# Fitting a nanobody to a Mor transcription activator domain

A protein surface that mixes charges with oily patches poses an awkward chemical problem. Its charged groups need partners to replace the water they lose on binding, while the apolar atoms beside them need close packing. The site here was such a surface: a largely helical face of a Mor transcription activator domain-containing protein from Bacteroidales.

The target sequence, possibly one domain of the full protein: MKVFEILNFNREPLKRLQQAGIRIEDVEYIDLYNDYRVMLGGGEKVSYIVATLADRYHVSERKVYTLIKRYGRECSAQVLGESKA

The starting binder, a 125-residue nanobody: QVQLQESGGGLVQAGGSLRLSCAASGRTSSIADTGWFRQAPGKEREFVATILFRSRRTYYTDSVKGRFTISRDNAKNTVYLQMNSLKPDDTAVYYCAAGVKRSGGPSGGAFMDYWGQGTQVTVSS

Predicted starting complex, target first:
Amino acid sequence: MKVFEILNFNREPLKRLQQAGIRIEDVEYIDLYNDYRVMLGGGEKVSYIVATLADRYHVSERKVYTLIKRYGRECSAQVLGESKA
Amino acid sequence: QVQLQESGGGLVQAGGSLRLSCAASGRTSSIADTGWFRQAPGKEREFVATILFRSRRTYYTDSVKGRFTISRDNAKNTVYLQMNSLKPDDTAVYYCAAGVKRSGGPSGGAFMDYWGQGTQVTVSS
């Protein structure tokens, strides 16, 4: 499948994600955020969680804090509801 | 494909010391961090200490700070827990556990990826 076909078939949902400030590269660290949620639910301190994730994912602690903030941001329900069409 | 084996547990009088060892085998280069957890009878398993291999940072639960020290011998693939000034409340089965390096793939949905079998520590008054 050509890049053009992928973009054309997904034009509207991609535009809505872009308007919400969501980037394609944001999918790269979904597993990191899921790990964060599991660790946080277990009652661990955030500084410990961030340091652990930085080591496991080989990124800086600053990047981990940035990712947590970015993934935790609320988005419009229309971005989610209209993706079914 | 990581195996963890604890050793060094036993019976000790209050105020005494023990050193636990956690020897890793298998794909040991995949390990990013190793920690100690403990479970006393009738209680949930609790975090005790961890060492992060890349950053070399250590973390301790409040009740063991100043008494327990976690360390690593990279050449032997072994992590140690030096337990000093032991109290009866430290009586538990102690488990070592390891977290592995990530490359953006799915996690197992758990905080730690591999667990040892546990070693009993009993502190008598």

All structures and binding effects described here were computed, and none was measured in a laboratory. Residues are numbered sequentially along each chain, without an antibody numbering scheme. Each round mutated the parent, meaning the best design up to that point, and was judged against it.

## 1. Gly105Arg and Ser107Phe

Gly105Arg and Ser107Phe, both in the binder's CDR3 loop, gave a poorer predicted binder. In the parent, the Gly105 backbone hydrogen-bonded to target Asp31, and Ser107 to target Asp35. The variant could not be placed reliably on the target. Phenylalanine has no hydroxyl to offer an aspartate, but either mutation may have been responsible.

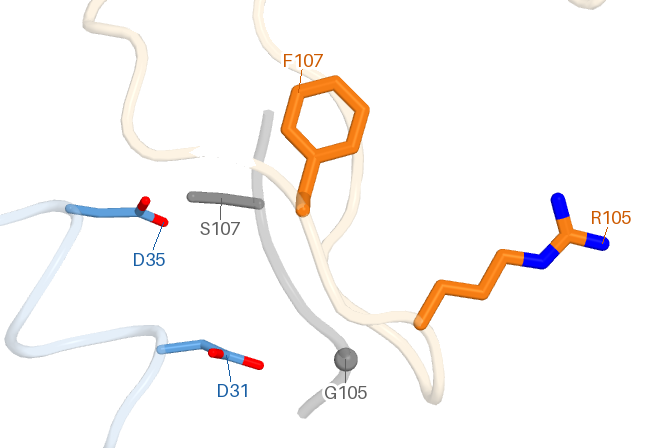
Ser107Phe and Gly105Arg near target Asp31 and Asp35, with old side chains gray, new ones orange and target residues blue. Here and below, any dashes link polar atoms that lie close in one sampled model; the text follows the consensus of the predictions, so the two can differ.

## 2. Phe53Val and Gly99Arg

Combining Phe53Val in CDR2 with Gly99Arg in CDR3 made a much poorer predicted binder. The original residues only grazed target Asp55 and Arg56, respectively, and no dependable model of the new complex emerged. Arginine at 99 may have brought unwelcome bulk and positive charge toward the target's Arg56.

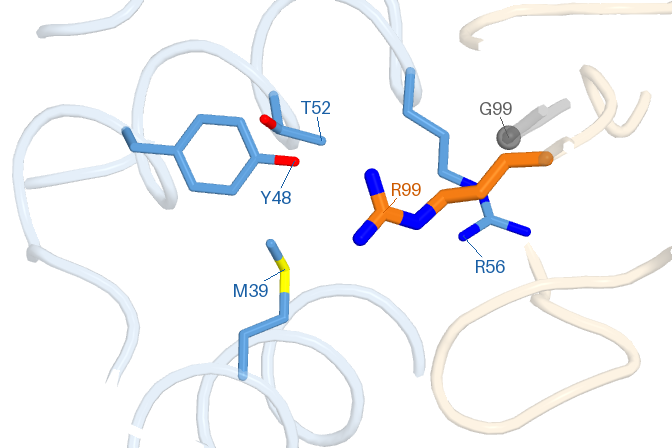
Gly99Arg with target Met39, Tyr48, Thr52 and Arg56.

## 3. Ala32Glu and Phe53Lys

With Ala32Glu in CDR1 and Phe53Lys in CDR2, the nanobody was a poorer predicted binder. Ala32 had rested against target Arg56. Glutamate kept that contact and hydrogen-bonded to target His58, but also sat near the negative Asp55, where repulsion may have outweighed the gain. Lys53, like the phenylalanine, hardly reached Asp55.

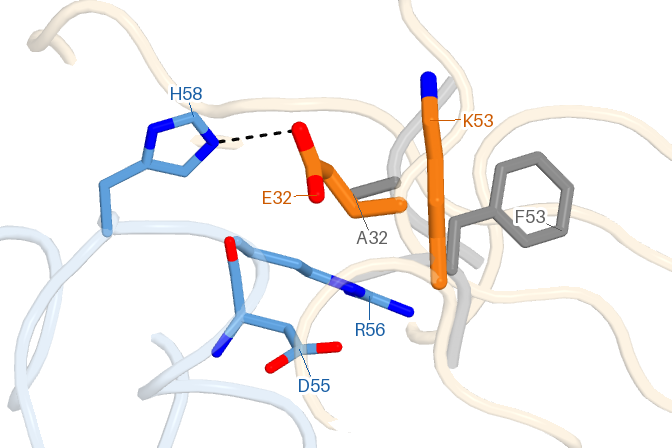
Ala32Glu and Phe53Lys beside target Asp55, Arg56 and His58.

## 4. Thr50Trp and Pro106His

Thr50Trp in CDR2 and Pro106His in CDR3 left predicted binding about the same. Thr50 had packed against target Tyr48, whereas tryptophan leaned on Thr52, and the His106 backbone gained a hydrogen bond to target Asp31. Binder Phe47 and Phe111 lost their packing against Tyr48, so gains and losses seem to have cancelled. The parent was kept.

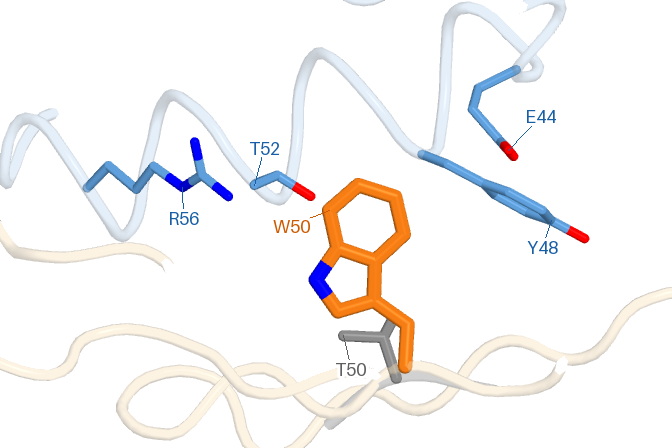
Thr50Trp among target Glu44, Tyr48, Thr52 and Arg56.

## 5. Arg54Val, Tyr59Leu and Phe111Glu

A far poorer predicted binder came from Arg54Val and Tyr59Leu in CDR2, together with Phe111Glu in CDR3. Arg54 had formed a salt bridge with target Asp55 and hydrogen bonds to the backbone of Ala54 and Val59, which a valine side chain cannot supply. Both aromatic rings had lain against target Tyr48, and Phe111 also against Met39 and Glu44, an unpromising neighbor for another glutamate. The variant's position was uncertain, and the three effects could not be separated.

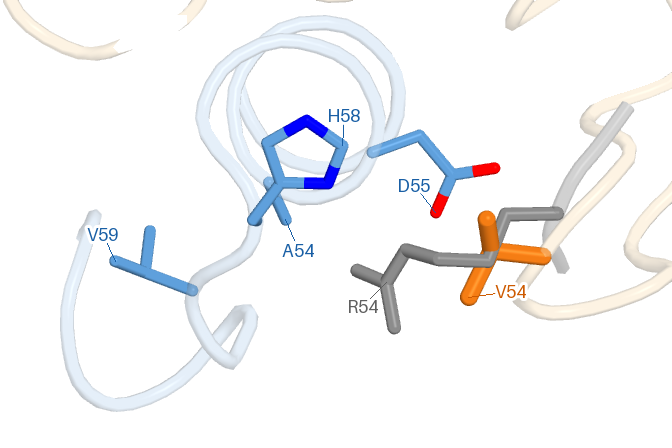
Arg54Val with target Ala54, Asp55, His58 and Val59.

## 6. Arg54Leu and Arg102Glu

Arg54Leu in CDR2 plus Arg102Glu in CDR3 produced a poorer predicted binder. Each arginine had paired with a target aspartate, Arg54 with Asp55 and Arg102 with Asp35. Leucine removed one positive charge and glutamate reversed the other. No trustworthy arrangement was found, plausibly because these acidic spots had lost their partners.

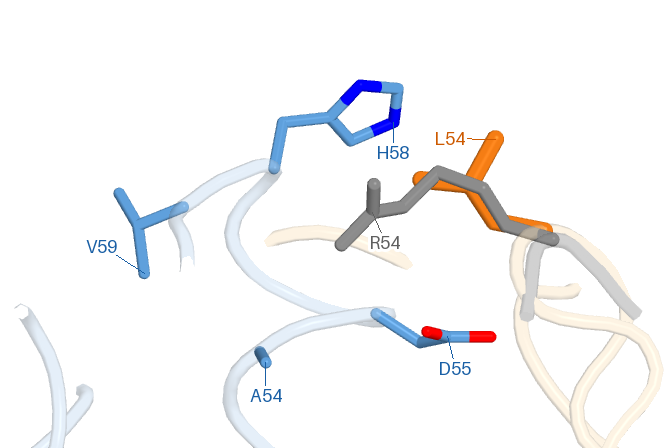
Arg54Leu next to target Ala54, Asp55, His58 and Val59.

## 7. Arg57Lys and Tyr59Phe

The CDR2 mutations Arg57Lys and Tyr59Phe yielded a better predicted binder, which became the parent. Lysine preserved the salt bridge to target Glu61. Phenylalanine kept the tyrosine's packing against target Tyr48 and Ala51 and also reached Ser47. Shedding the hydroxyl may have let the ring settle more closely, though neither mutation was tried alone.

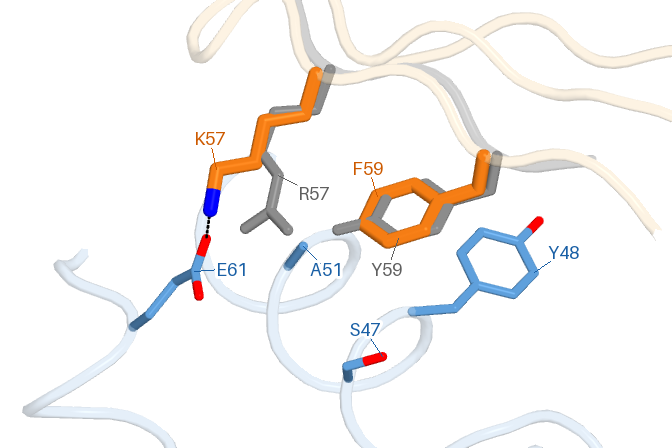
Tyr59Phe and Arg57Lys with target Ser47, Tyr48, Ala51 and Glu61.

## 8. Pro106Ser and Phe111Tyr

Pro106Ser and Phe111Tyr in CDR3 made a better predicted binder, and both were carried forward. Tyr111 retained the packing against target Met39, Glu44 and Tyr48 and added hydrogen bonds to Glu44 and Tyr48, suggesting that a polar-tipped ring suited this spot. Ser106, like proline, only brushed target Asp31. Nearby, the binder's Gly109 backbone replaced Ser107 in hydrogen-bonding to target Asp35.

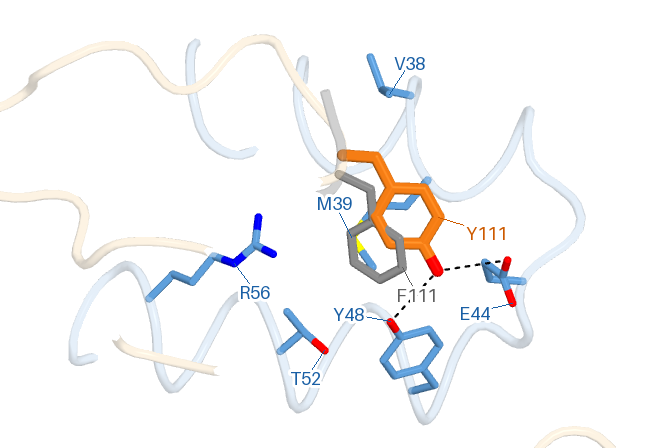
Phe111Tyr amid target Val38, Met39, Glu44, Tyr48, Thr52 and Arg56.

## 9. Asp33Gln and Ser103Thr

The variant carrying Asp33Gln in CDR1 and Ser103Thr in CDR3 was a poorer predicted binder. Asp33 had formed a salt bridge with target Arg56, and neutral glutamine instead hydrogen-bonded to Arg56 and Tyr48. Position 103 had no lasting target contact in either design. The contacts alone did not establish which change mattered.

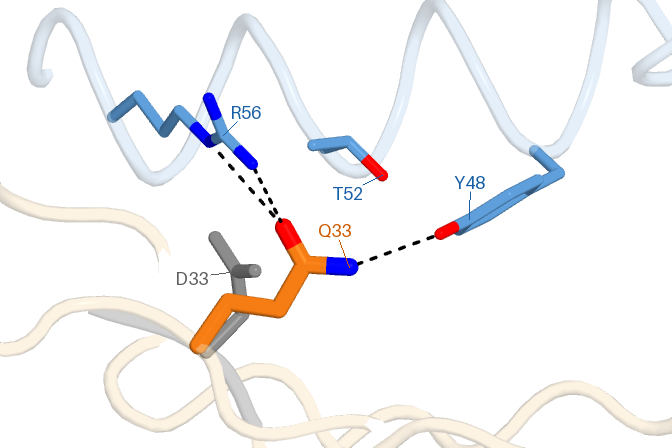
Asp33Gln near target Tyr48, Thr52 and Arg56.

## 10. Asp33Asn and Gly108Val

Asp33Asn in CDR1, paired with Gly108Val in CDR3, gave a much poorer predicted binder. Asparagine reduced the salt bridge with target Arg56 to a hydrogen bond. Gly108 had skimmed target Asp31, Asp35 and Tyr57, while valine skimmed only Asn34. Binder Gly109 lost its bond to Asp35 as Gly105 gained one to Asp31, hinting that the branched valine had reshaped the loop.

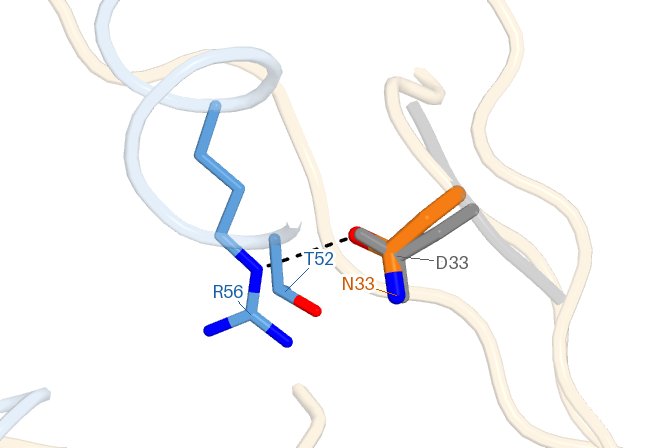
Asp33Asn beside target Thr52 and Arg56.

## 11. Phe59Gln and Ala110Lys

Phe59Gln in CDR2 and Ala110Lys in CDR3 resulted in a poorer predicted binder. Where the ring had covered target Ser47, Tyr48 and Ala51, glutamine met only Tyr48, probably a looser fit. Lys110 remained as peripheral as alanine. Binder Thr50 gained a hydrogen bond to Tyr48, but the framework lost both Phe47's packing there and the salt bridge from Asp62 to target Lys45.

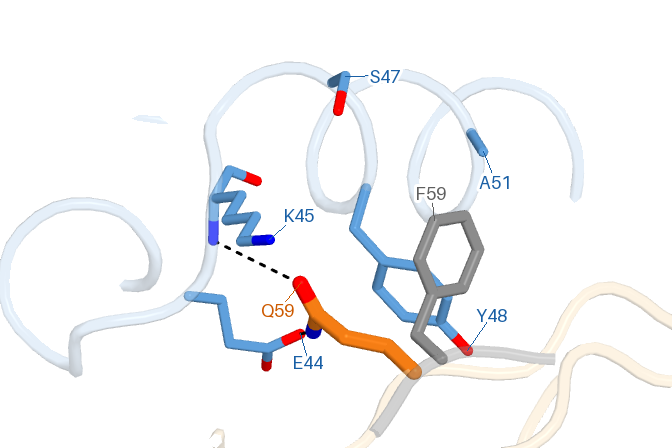
Phe59Gln with target Glu44, Lys45, Ser47, Tyr48 and Ala51.

## 12. Gly105Asn and Gly108His

Gly105Asn and Gly108His in CDR3 gave a comparable predicted binder, so the parent stayed. Asn105 came lightly into contact with target Asp31, and His108 only grazed Asp35. Binder Gly109 lost its hydrogen bond to Asp35 here too, so that loss alone was unlikely to explain round 10.

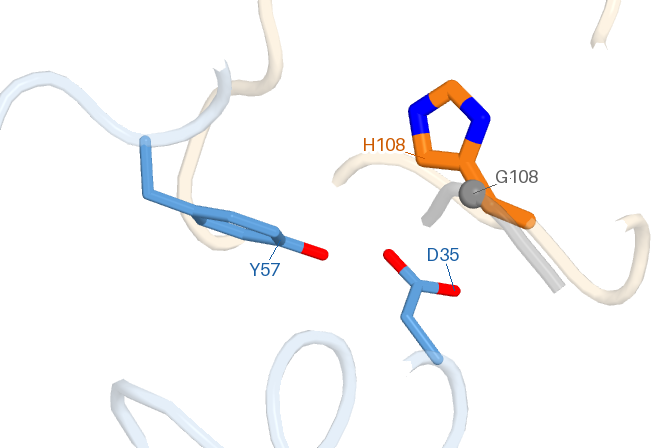
Gly108His near target Asp35 and Tyr57.

## 13. Ser55Gly and Tyr111Val

Introducing Ser55Gly in CDR2 and Tyr111Val in CDR3 left a far poorer predicted binder. Ser55 had hydrogen-bonded to target Asp55 through both side chain and backbone, and glycine kept no stable contact. Val111 still reached target Met39 and bonded to Arg56 through its backbone, but lost Glu44 and Tyr48 altogether. Both losses probably contributed.

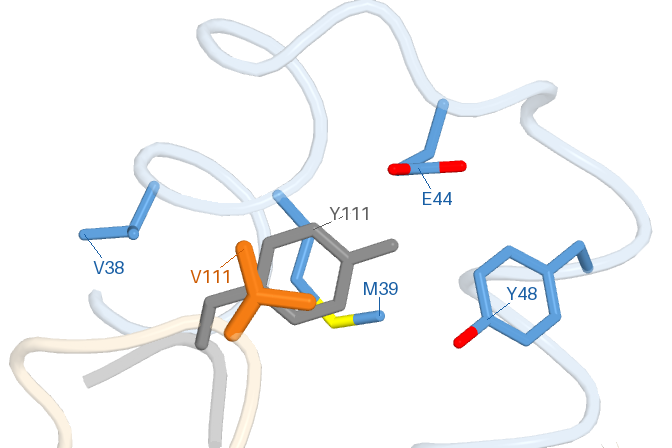
Tyr111Val with target Val38, Met39, Glu44 and Tyr48.

## 14. Thr50Pro, Phe53Pro and Ser55Gly

Thr50Pro, Phe53Pro and Ser55Gly, all in CDR2, made a much poorer predicted binder. Thr50 had packed against target Tyr48, while Phe53 lay at the edge of target Asp55 and Ser55 bonded to it. The variant had no convincing placement. Proline restricts the backbone and lacks an amide hydrogen, so the loop may have been distorted as well as losing its serine hydroxyl.

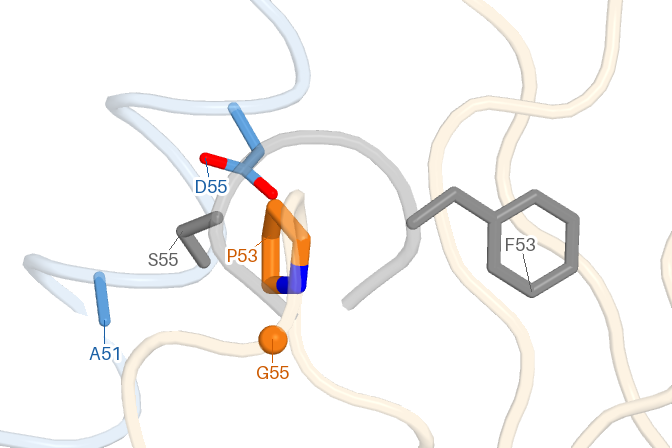
Phe53Pro and Ser55Gly near target Ala51 and Asp55, with the variant overlaid on the parent's pose.

## 15. Asp33Gln, Thr58Leu and Ser107His

Asp33Gln in CDR1, Thr58Leu in CDR2 and Ser107His in CDR3 together gave a better predicted binder, the new parent. In place of the salt bridge, Gln33 hydrogen-bonded to target Arg56 and packed against it and Thr52. Position 58 still had no persistent contact, and 107 still only brushed target Asp31.

Elsewhere, new hydrogen bonds joined binder Thr50 to target Tyr48, Arg102 to Tyr57, and the Ala110 backbone to Asp35, while binder Ala32 lost its packing against Arg56. Since Asp33Gln had also appeared in round 9, its value apparently depended on the accompanying mutations, or the gain came from them.

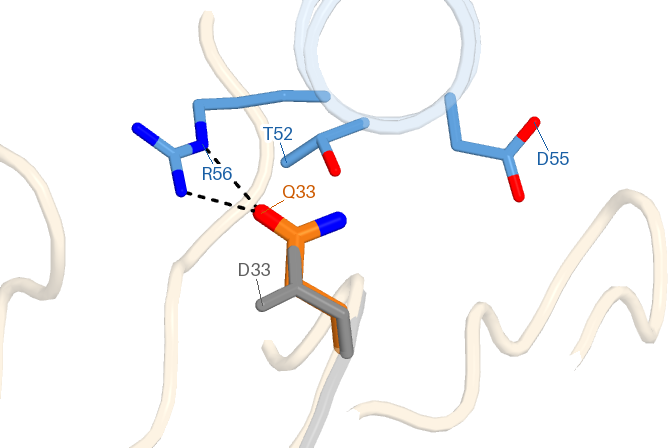
Asp33Gln with target Thr52, Asp55 and Arg56.

## 16. Gly99Ala, Gly109Ser and Tyr111Leu

The CDR3 mutations Gly99Ala, Gly109Ser and Tyr111Leu produced a far poorer predicted binder. The glycines had only lightly touched the target, Gly99 at Arg56 and Gly109 around Asp35, but may have allowed the loop to bend. Leucine could not reproduce the tyrosine's hydrogen bonds to target Glu44 and Tyr48. With no reliable model of the complex, these explanations remained tentative.

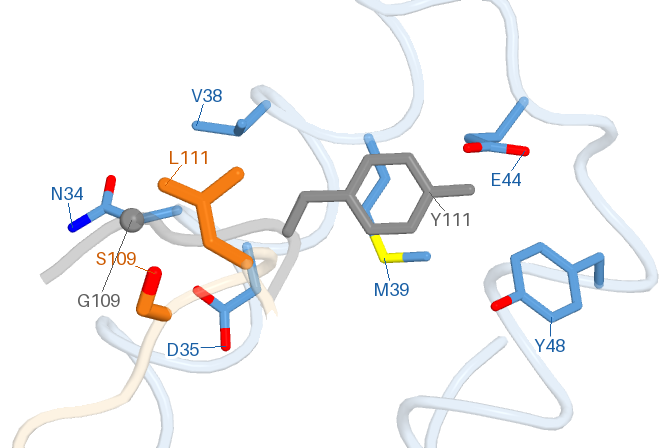
Tyr111Leu and Gly109Ser near target Asn34, Asp35, Val38, Met39, Glu44 and Tyr48.

## What this target wants from a binder

The best design came from round 15 and carried Asp33Gln, Arg57Lys, Thr58Leu, Tyr59Phe, Pro106Ser, Ser107His and Phe111Tyr. It was a far better predicted binder than the start, although its modelled interface was only moderately certain.

Its sequence: QVQLQESGGGLVQAGGSLRLSCAASGRTSSIAQTGWFRQAPGKEREFVATILFRSRKLFYTDSVKGRFTISRDNAKNTVYLQMNSLKPDDTAVYYCAAGVKRSGGSHGGAYMDYWGQGTQVTVSS

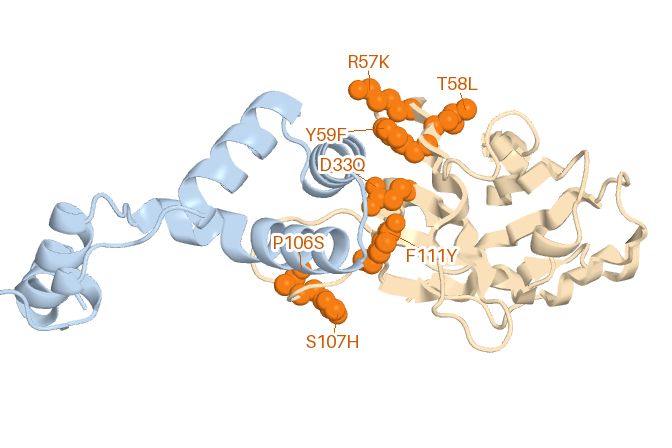
The final complex, with the target pale blue, the binder pale orange and side chains that differ from the start as orange spheres.

The predictions favored positive side chains opposite the target's acids: binder Arg54 at Asp55, Lys57 at Glu61 and Arg102 at Asp35. The binder's Ser55 added a small hydrogen-bond donor for target Asp55, and Leu52 supplied apolar packing beside it. At binder position 33, glutamine could partner target Arg56 without a negative charge, though only in some combinations.

Around target Tyr48, the predictions favored aromatic rings: phenylalanine at binder position 59, supported by Phe47, and tyrosine at 111, where a hydroxyl could reach target Glu44. Every variant that gave up the ring at 59 or 111 was a poorer predicted binder.

Mutations always came in groups, so the cautions are inferences too. The predictions favored keeping those rings, the arginines at 54 and 102, Ser55 and Gly99, while avoiding prolines in CDR2 and extra negative charge beside the target's aspartates.